Shaping a nanobody against fructose-bisphosphatase

The starting design is a nanobody with this sequence: QVQLVESGGGLVQAGDSLRLSCAASGRAFFLMAMGWFRQALGKEREFVAVIALIGGFTYYTDSVKGRFTISRDNAKNTVYLQMNSLKPEDTAVYYCARSIPFFRKFRSEEGWYEYWGQGTQVTVSS

Its target is fructose-bisphosphatase: MPETKFDEIAVGRGTDLVTLTRWVLAQQQYVPEATGDLTLLLTSIQFGCKFVASKVKQAGLVNLLGLTGTANVQGEDVKKLDLLANDIFRNALISSGKACVLVSEEDENAMVIQDHNQRGKYIVTFDPLDGSSNIDCGVSIGTIFGIFKVADHENPTEKDLLRNGRELIAAGYCMYGSYCEMILSVGNGVNGFTLDPAIGEFIMTHPDTTLL

A model of the two together, with the target as the first chain:
Amino acid sequence: MPETKFDEIAVGRGTDLVTLTRWVLAQQQYVPEATGDLTLLLTSIQFGCKFVASKVKQAGLVNLLGLTGTANVQGEDVKKLDLLANDIFRNALISSGKACVLVSEEDENAMVIQDHNQRGKYIVTFDPLDGSSNIDCGVSIGTIFGIFKVADHENPTEKDLLRNGRELIAAGYCMYGSYCEMILSVGNGVNGFTLDPAIGEFIMTHPDTTLL
Amino acid sequence: QVQLVESGGGLVQAGDSLRLSCAASGRAFFLMAMGWFRQALGKEREFVAVIALIGGFTYYTDSVKGRFTISRDNAKNTVYLQMNSLKPEDTAVYYCARSIPFFRKFRSEEGWYEYWGQGTQVTVSS
């Protein structure tokens, strides 16, 4: 018996499921100057989200979000998870070769990627484990990210993040609850994806949604 | 595609209350945050308040803390600014804006807000 909207959608689609990566590739066909770089960057973000989701589940935080008053999560464990999630995302984004500047909520300063072989054209902003300081209040936790293209990505500085010379390309939020769910916009609408842990892919479950 | 439309402005007396609304059209209600800025005549636009759409955090500029409350109705794609104990210095055009993505440390920087409404005038007479 299907217990969720996701099961009903998956059954209705048969074997032609739309992954987040396939969906982004399809959207990029309508962008004349697309090179596939955004798709590769989002693949790295998906990896970061899956890795963090695994660590959040291993730490038992998923179960605690629904049980106020039974949360015996130690402050040191939450801080360690924040630091780990930050490292996961920085490494994944650097390895992508598609970013020039990384801005993390957990870091005091922006990171300008110095290695020209690893430097790409996007600024990526992220909060790798948003809401972790409010776990005792039953607030959802997740990863927030934004992807920008700047006018001068050959010589980026932290000040360029605060100027009109940047353009938002994509933004999203990955929620770590009973299900691992990502909400993504690439500029035209909002789409929802649910991680299928058996195949390790984010599957589109809420096309053209306003909010989950 | 994204449109933000403010309403609820007007002329009131000092000490009065006023509630501003910001309606987002279509698929304009985005994941990150919605904020209010204001611009008095001859001044630069300044941050007033922001509410994160996920996580529920609110932040206010110091001059409005305790008097203004930002809230949201996700079903109506609408954000509200309840303004109590209004003062003549609150007189301004109030703008609704969408932040992308929400960072607590950049919450007051208008450069992080990509979409803006046309504004609604609030005038507080003494």

Residues are numbered sequentially along each chain, not by an antibody scheme. All structures and outcomes here are computed predictions, plausible but untested by experiment.

The binder's CDR3 lays P101, F103, F106 and W112 against a largely nonpolar surface, while its R104 forms salt bridges with target E105, D127 and D130. In CDR1, L31 rests on target I183, and in CDR2, I54 meets target Y173. Each step alters the best design so far, called the reference.

Does R104Y, in CDR3, make this binder stickier to the target?

Result: No, it is predicted to be less sticky. The arginine pairs with a cluster of target acids, and with tyrosine the binder cannot be placed reliably. A neutral ring is probably a poor substitute for a flexible positive side chain here. The starting design remains the reference.

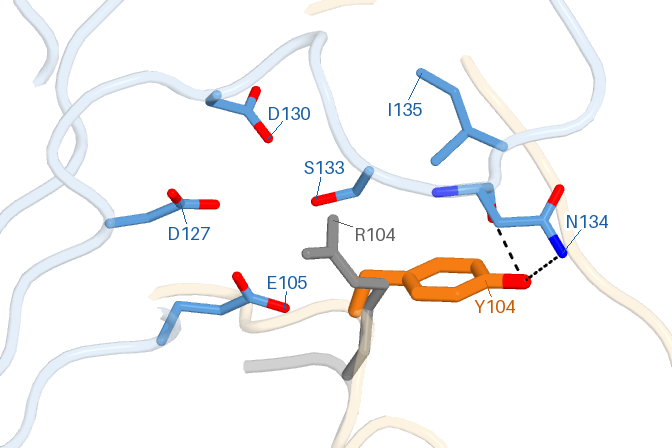
R104Y near target E105, D127 and D130, with the old side chain gray, the new one orange and target residues blue. Throughout, dashed lines are the polar contacts of just the one model drawn; the description keeps to bonds found in a majority of the models.

Is F29S, in CDR1, affinity-enhancing, affinity-reducing or neutral?

Result: Strongly affinity-enhancing in the prediction, and it becomes the reference. The phenylalanine has no lasting target contact, and the serine only grazes target V190. The binder shifts, however: its F106 reaches target E158 and L161, and its K105 trades a hydrogen bond to target S104 for a salt bridge with E158. Removing the bulky ring may let the binder settle better.

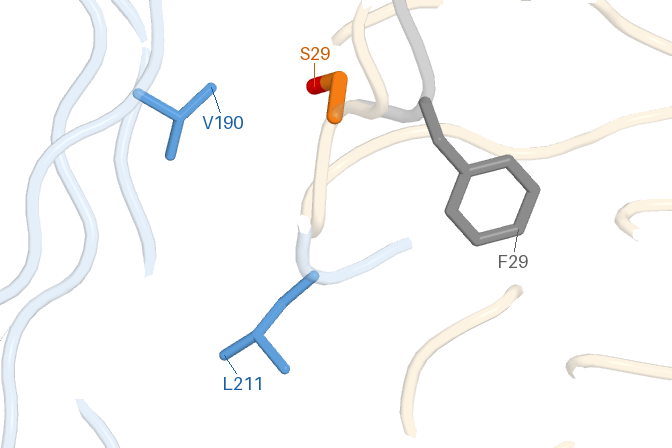
F29S with target V190 and L211.

Up, down or flat: where does F30I/P101I take binding?

Result: Predicted binding goes up, and both changes carry forward. In CDR1, position 30 moves from target I183 to L211 and L212. In CDR3, proline only brushes target F145 and F148, whereas isoleucine sits against I144. Binder K105 regains its bond to target S104, though salt bridges to target D130 and E158 go. Branched hydrocarbons plausibly suit these greasy patches, but neither change can be credited alone.

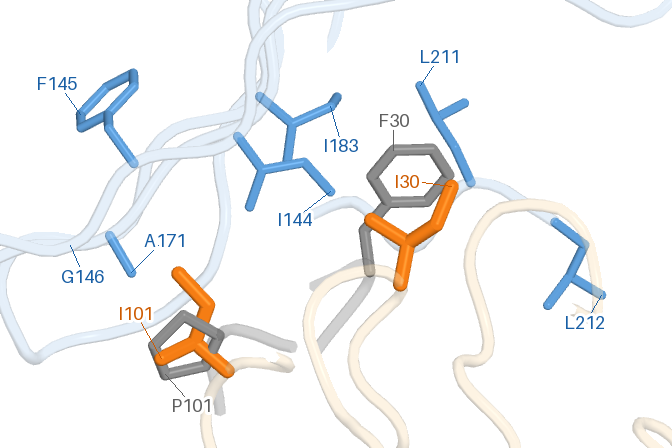
F30I/P101I among target I144, F145, I183, L211 and L212.

True or false: compared with the reference, R27G/I101Y/W112D changes binding very little?

Result: False; modelled binding deteriorates sharply, and the reference stands. Beforehand, CDR1's R27 bonds with target D208 and T210, while CDR3's I101 touches target I144 and its W112 lies on target F148 and L162. Afterward, no trustworthy bound arrangement emerges. Putting a charge where tryptophan covers nonpolar surface is a likely cause, although the other changes may share the blame.

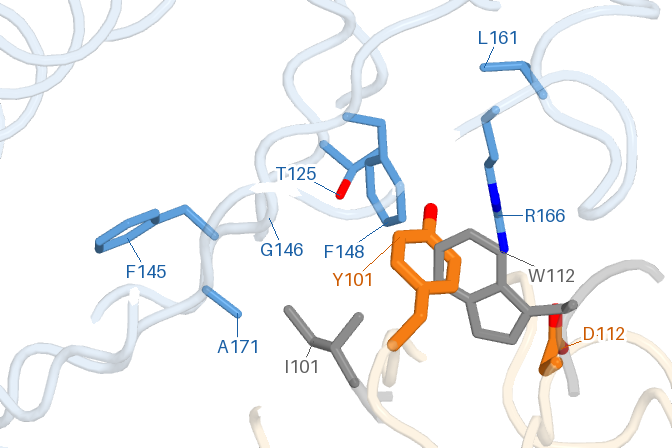
I101Y and W112D with target F145, F148, L161 and R166.

E114D, in CDR3: keep or toss, binding-wise?

Result: Toss; computed binding worsens. Either acid forms a salt bridge with target R166, but aspartate is a carbon shorter. Elsewhere, binder L31 leaves target A171 and G172, and binder R104 loses its bridge to target E105, while binder I30 and I101 gain contacts. Holding the same bridge with less reach may tug the interface out of position.

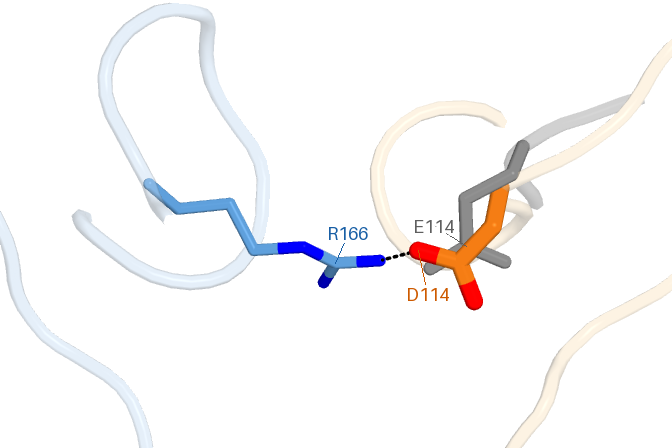
E114D beside target R166.

Does F57R/I100G/R104K make the association less stable?

Result: No, it is predicted to become more stable, and this is the new reference. In CDR2, position 57 exchanges contact with target G131 for a salt bridge to D130. In CDR3, glycine nearly lets go of target L168, and K104 keeps a backbone hydrogen bond to target E105 without the salt bridge. Binder F106 also gains target V103, and framework N74 bonds to the backbone of target L212. This step cannot tell us which change helps.

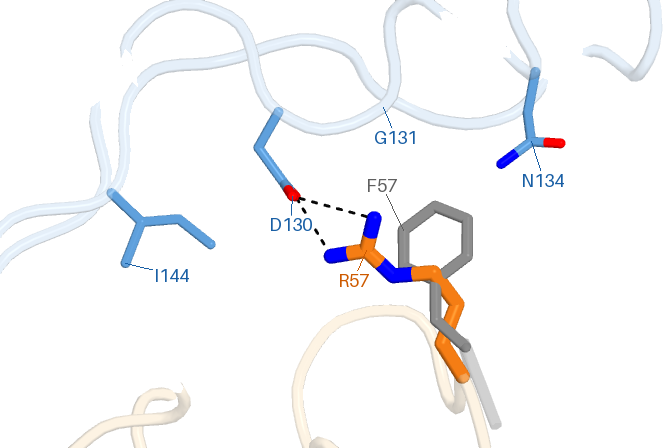
F57R with target D130, G131 and N134.

Does G100Q make the binder any stickier?

Result: No, it is expected to be about equally sticky, so glycine stays. Glutamine restores contact with target L168, but binder I101 loses target F145 and binder W112 loses target L161. The gain and losses may cancel, or touching L168 may count for little.

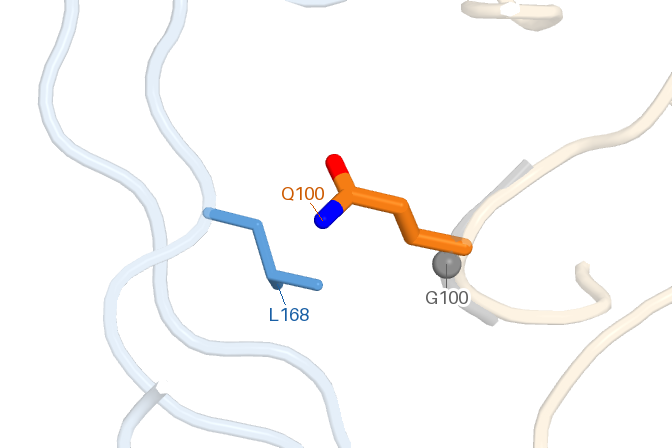
G100Q beside target L168.

How would you classify E109M, in CDR3: affinity-enhancing, affinity-reducing or neutral?

Result: Neutral, as modelled, and glutamate stays. Both side chains lean on target L162. Methionine seems the more natural partner for leucine, but any benefit may be offset as binder A28, I30 and N74 lose contacts with target L211 and L212.

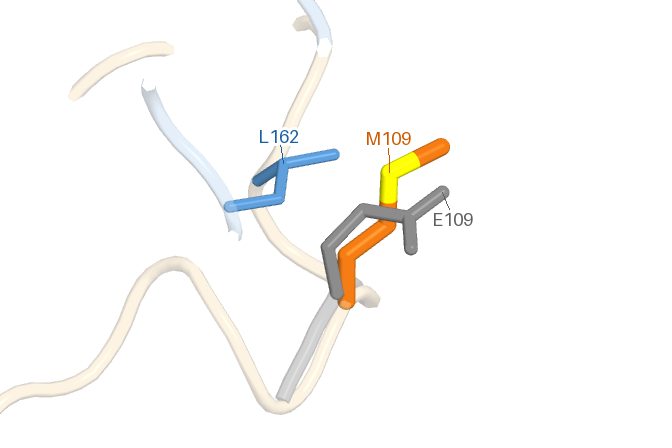
E109M beside target L162.

Does R57G send binding up, down or leave it flat?

Result: Flat, by prediction, so the reference keeps arginine. Glycine gives up the salt bridge to target D130 and makes no lasting contact in its place. That bridge is apparently worth little, perhaps because pairing charges means stripping water from both.

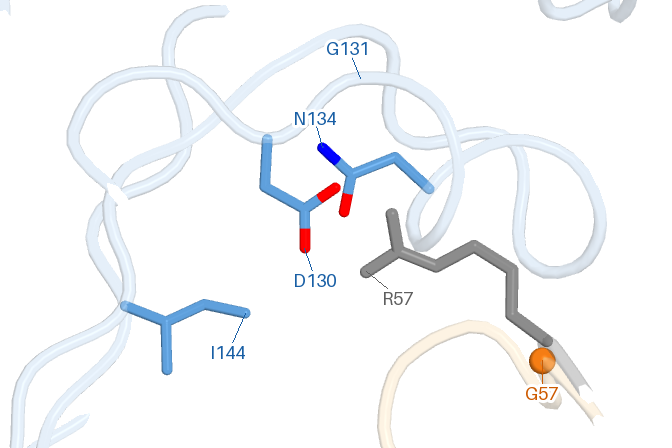
R57G with target D130, G131 and N134.

True or false: G111N, in CDR3, makes very little difference to binding?

Result: True of the predicted binding, and glycine is retained. Glycine skims target L161, L162 and R166, while asparagine makes fuller contact with L162. Contacts with target L211 and L212 again fall away, so the added side chain seems to redistribute contact without net benefit.

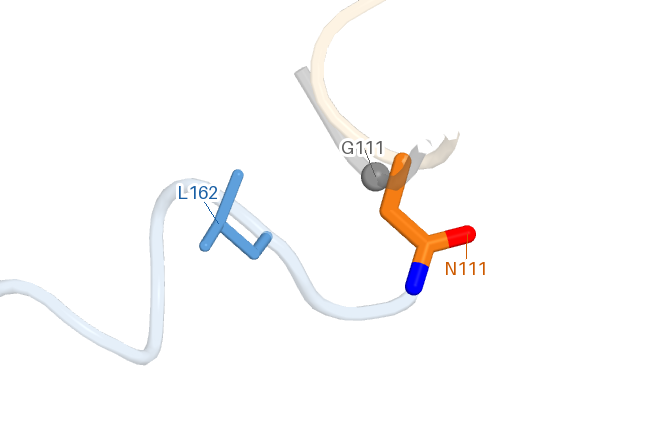
G111N beside target L162.

Would you keep or toss I54V/K104R?

Result: Either; computed binding is essentially unaffected, and the reference is unchanged. The smaller valine still reaches target Y173, and arginine recovers the salt bridge to target E105. Unless opposing effects cancel, both positions appear to accept a close chemical relative.

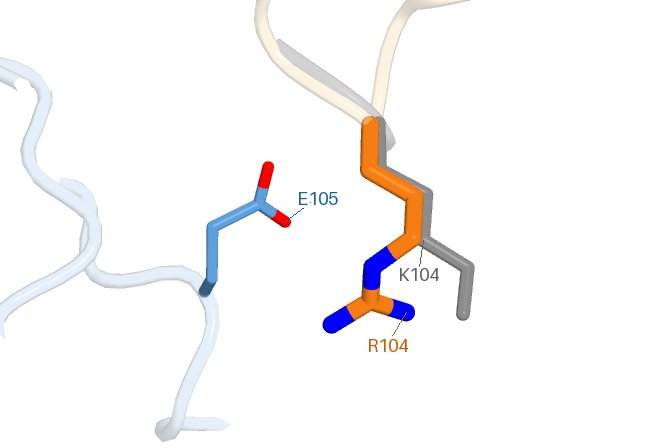
K104R beside target E105.

Does W112Y make the association less stable?

Result: Yes, the modelled association is far less stable, and tryptophan stays. Tyrosine preserves the contact with target L162 and the backbone hydrogen bond to target R166, but no longer reaches target F148 or L161. With only this residue changed, the likely lesson is that an aromatic ring is not enough: this nonpolar patch needs tryptophan's breadth.

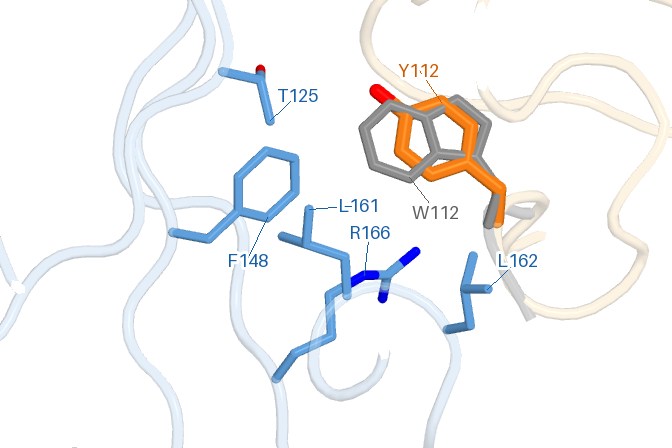
W112Y among target F148, L161, L162 and R166.

Is the binder stickier with F103V/F106L/E109D, all in CDR3?

Result: No, it is predicted to be much less sticky, and the changes are dropped. In the reference, binder F103 covers target V103, E105, T125 and F126; binder F106 covers target V103, E158, L161 and L162; and binder E109 touches target L162. With all three shortened, no dependable placement is found. Losing the broad rings is the likeliest cause, though no change is tested alone.

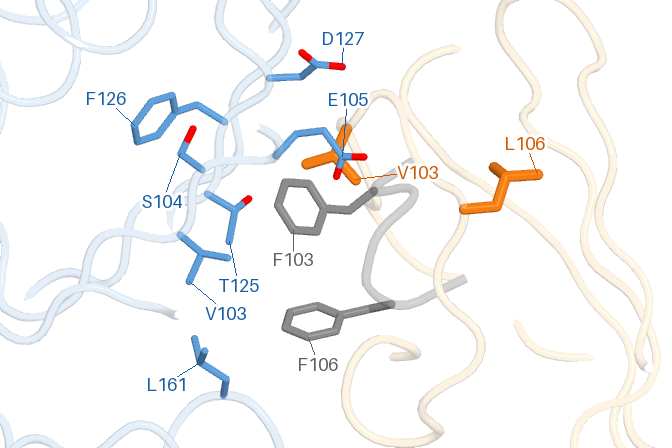
Binder changes F103V and F106L with target V103, E105, T125, F126 and L161.

Where does G55N, in CDR2, belong: affinity-enhancing, affinity-reducing or neutral?

Result: Affinity-enhancing, as computed, and it joins the reference. Glycine has no consistent partner, whereas asparagine hydrogen-bonds to target D130. Binder G111 also regains a backbone bond to target R166, while contacts from binder R27, A28 and N74 to target D208, L211 and L212 lapse. An amide is a good donor to a carboxylate, which plausibly explains the gain.

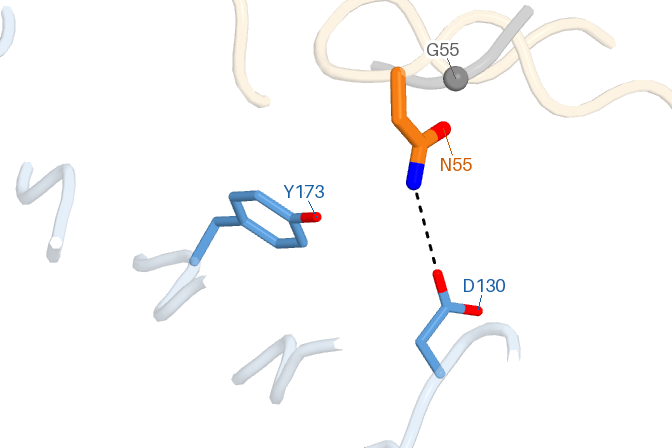
G55N with target D130 and Y173.

Up, down or flat: how does L31E/K105H affect binding?

Result: Predicted binding goes far down, and the reference holds. Leucine nestles against target A171, G172, Y173 and I183, and glutamate holds none of them. Lysine hydrogen-bonds to the backbone of target S104 and D107, while histidine keeps only its own backbone bond to target E105. The whole binder shifts. A charge on a nonpolar patch and the loss of lysine's reach could both contribute.

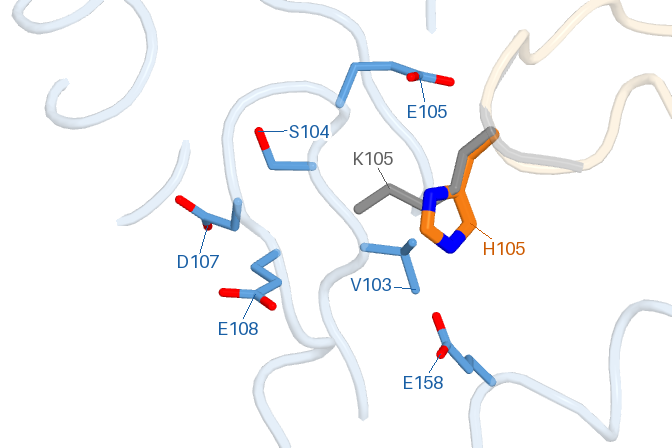
K105H with target S104, E105 and D107.

The best design overall carries F29S/F30I/G55N/F57R/I100G/P101I/R104K. It has a confidently modelled interface and is predicted to bind far better than the start. Its sequence is: QVQLVESGGGLVQAGDSLRLSCAASGRASILMAMGWFRQALGKEREFVAVIALINGRTYYTDSVKGRFTISRDNAKNTVYLQMNSLKPEDTAVYYCARSGIFFKKFRSEEGWYEYWGQGTQVTVSS

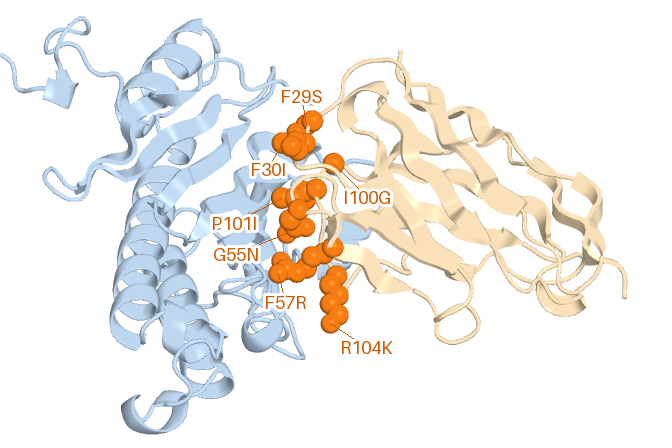
The whole final complex, with the target pale blue, the binder pale orange and side chains that differ from the start as orange spheres.

What, then, does this target want? The predictions favor a CDR3 with broad nonpolar side chains. Tryptophan at 112, against target F148, L161 and L162, is the clearest case. Grouped changes also support phenylalanines at binder positions 103 and 106, aliphatic residues at 30, 31 and 101, and lysine at 105 to reach the target backbone. Near target E105 and D130, the predictions favor lysine or arginine at binder position 104 and asparagine at 55. At binder position 29 they prefer small serine to phenylalanine, while 57, 100, 109 and 111 tolerate the single substitutions tried.

They argue against tyrosine at 104 or 112 and against shortening the acid at 114. With less certainty, since those changes come in groups, they also discourage shrinking the rings at 103 and 106 or placing acids at 31 and 112, where the binder meets nonpolar surface.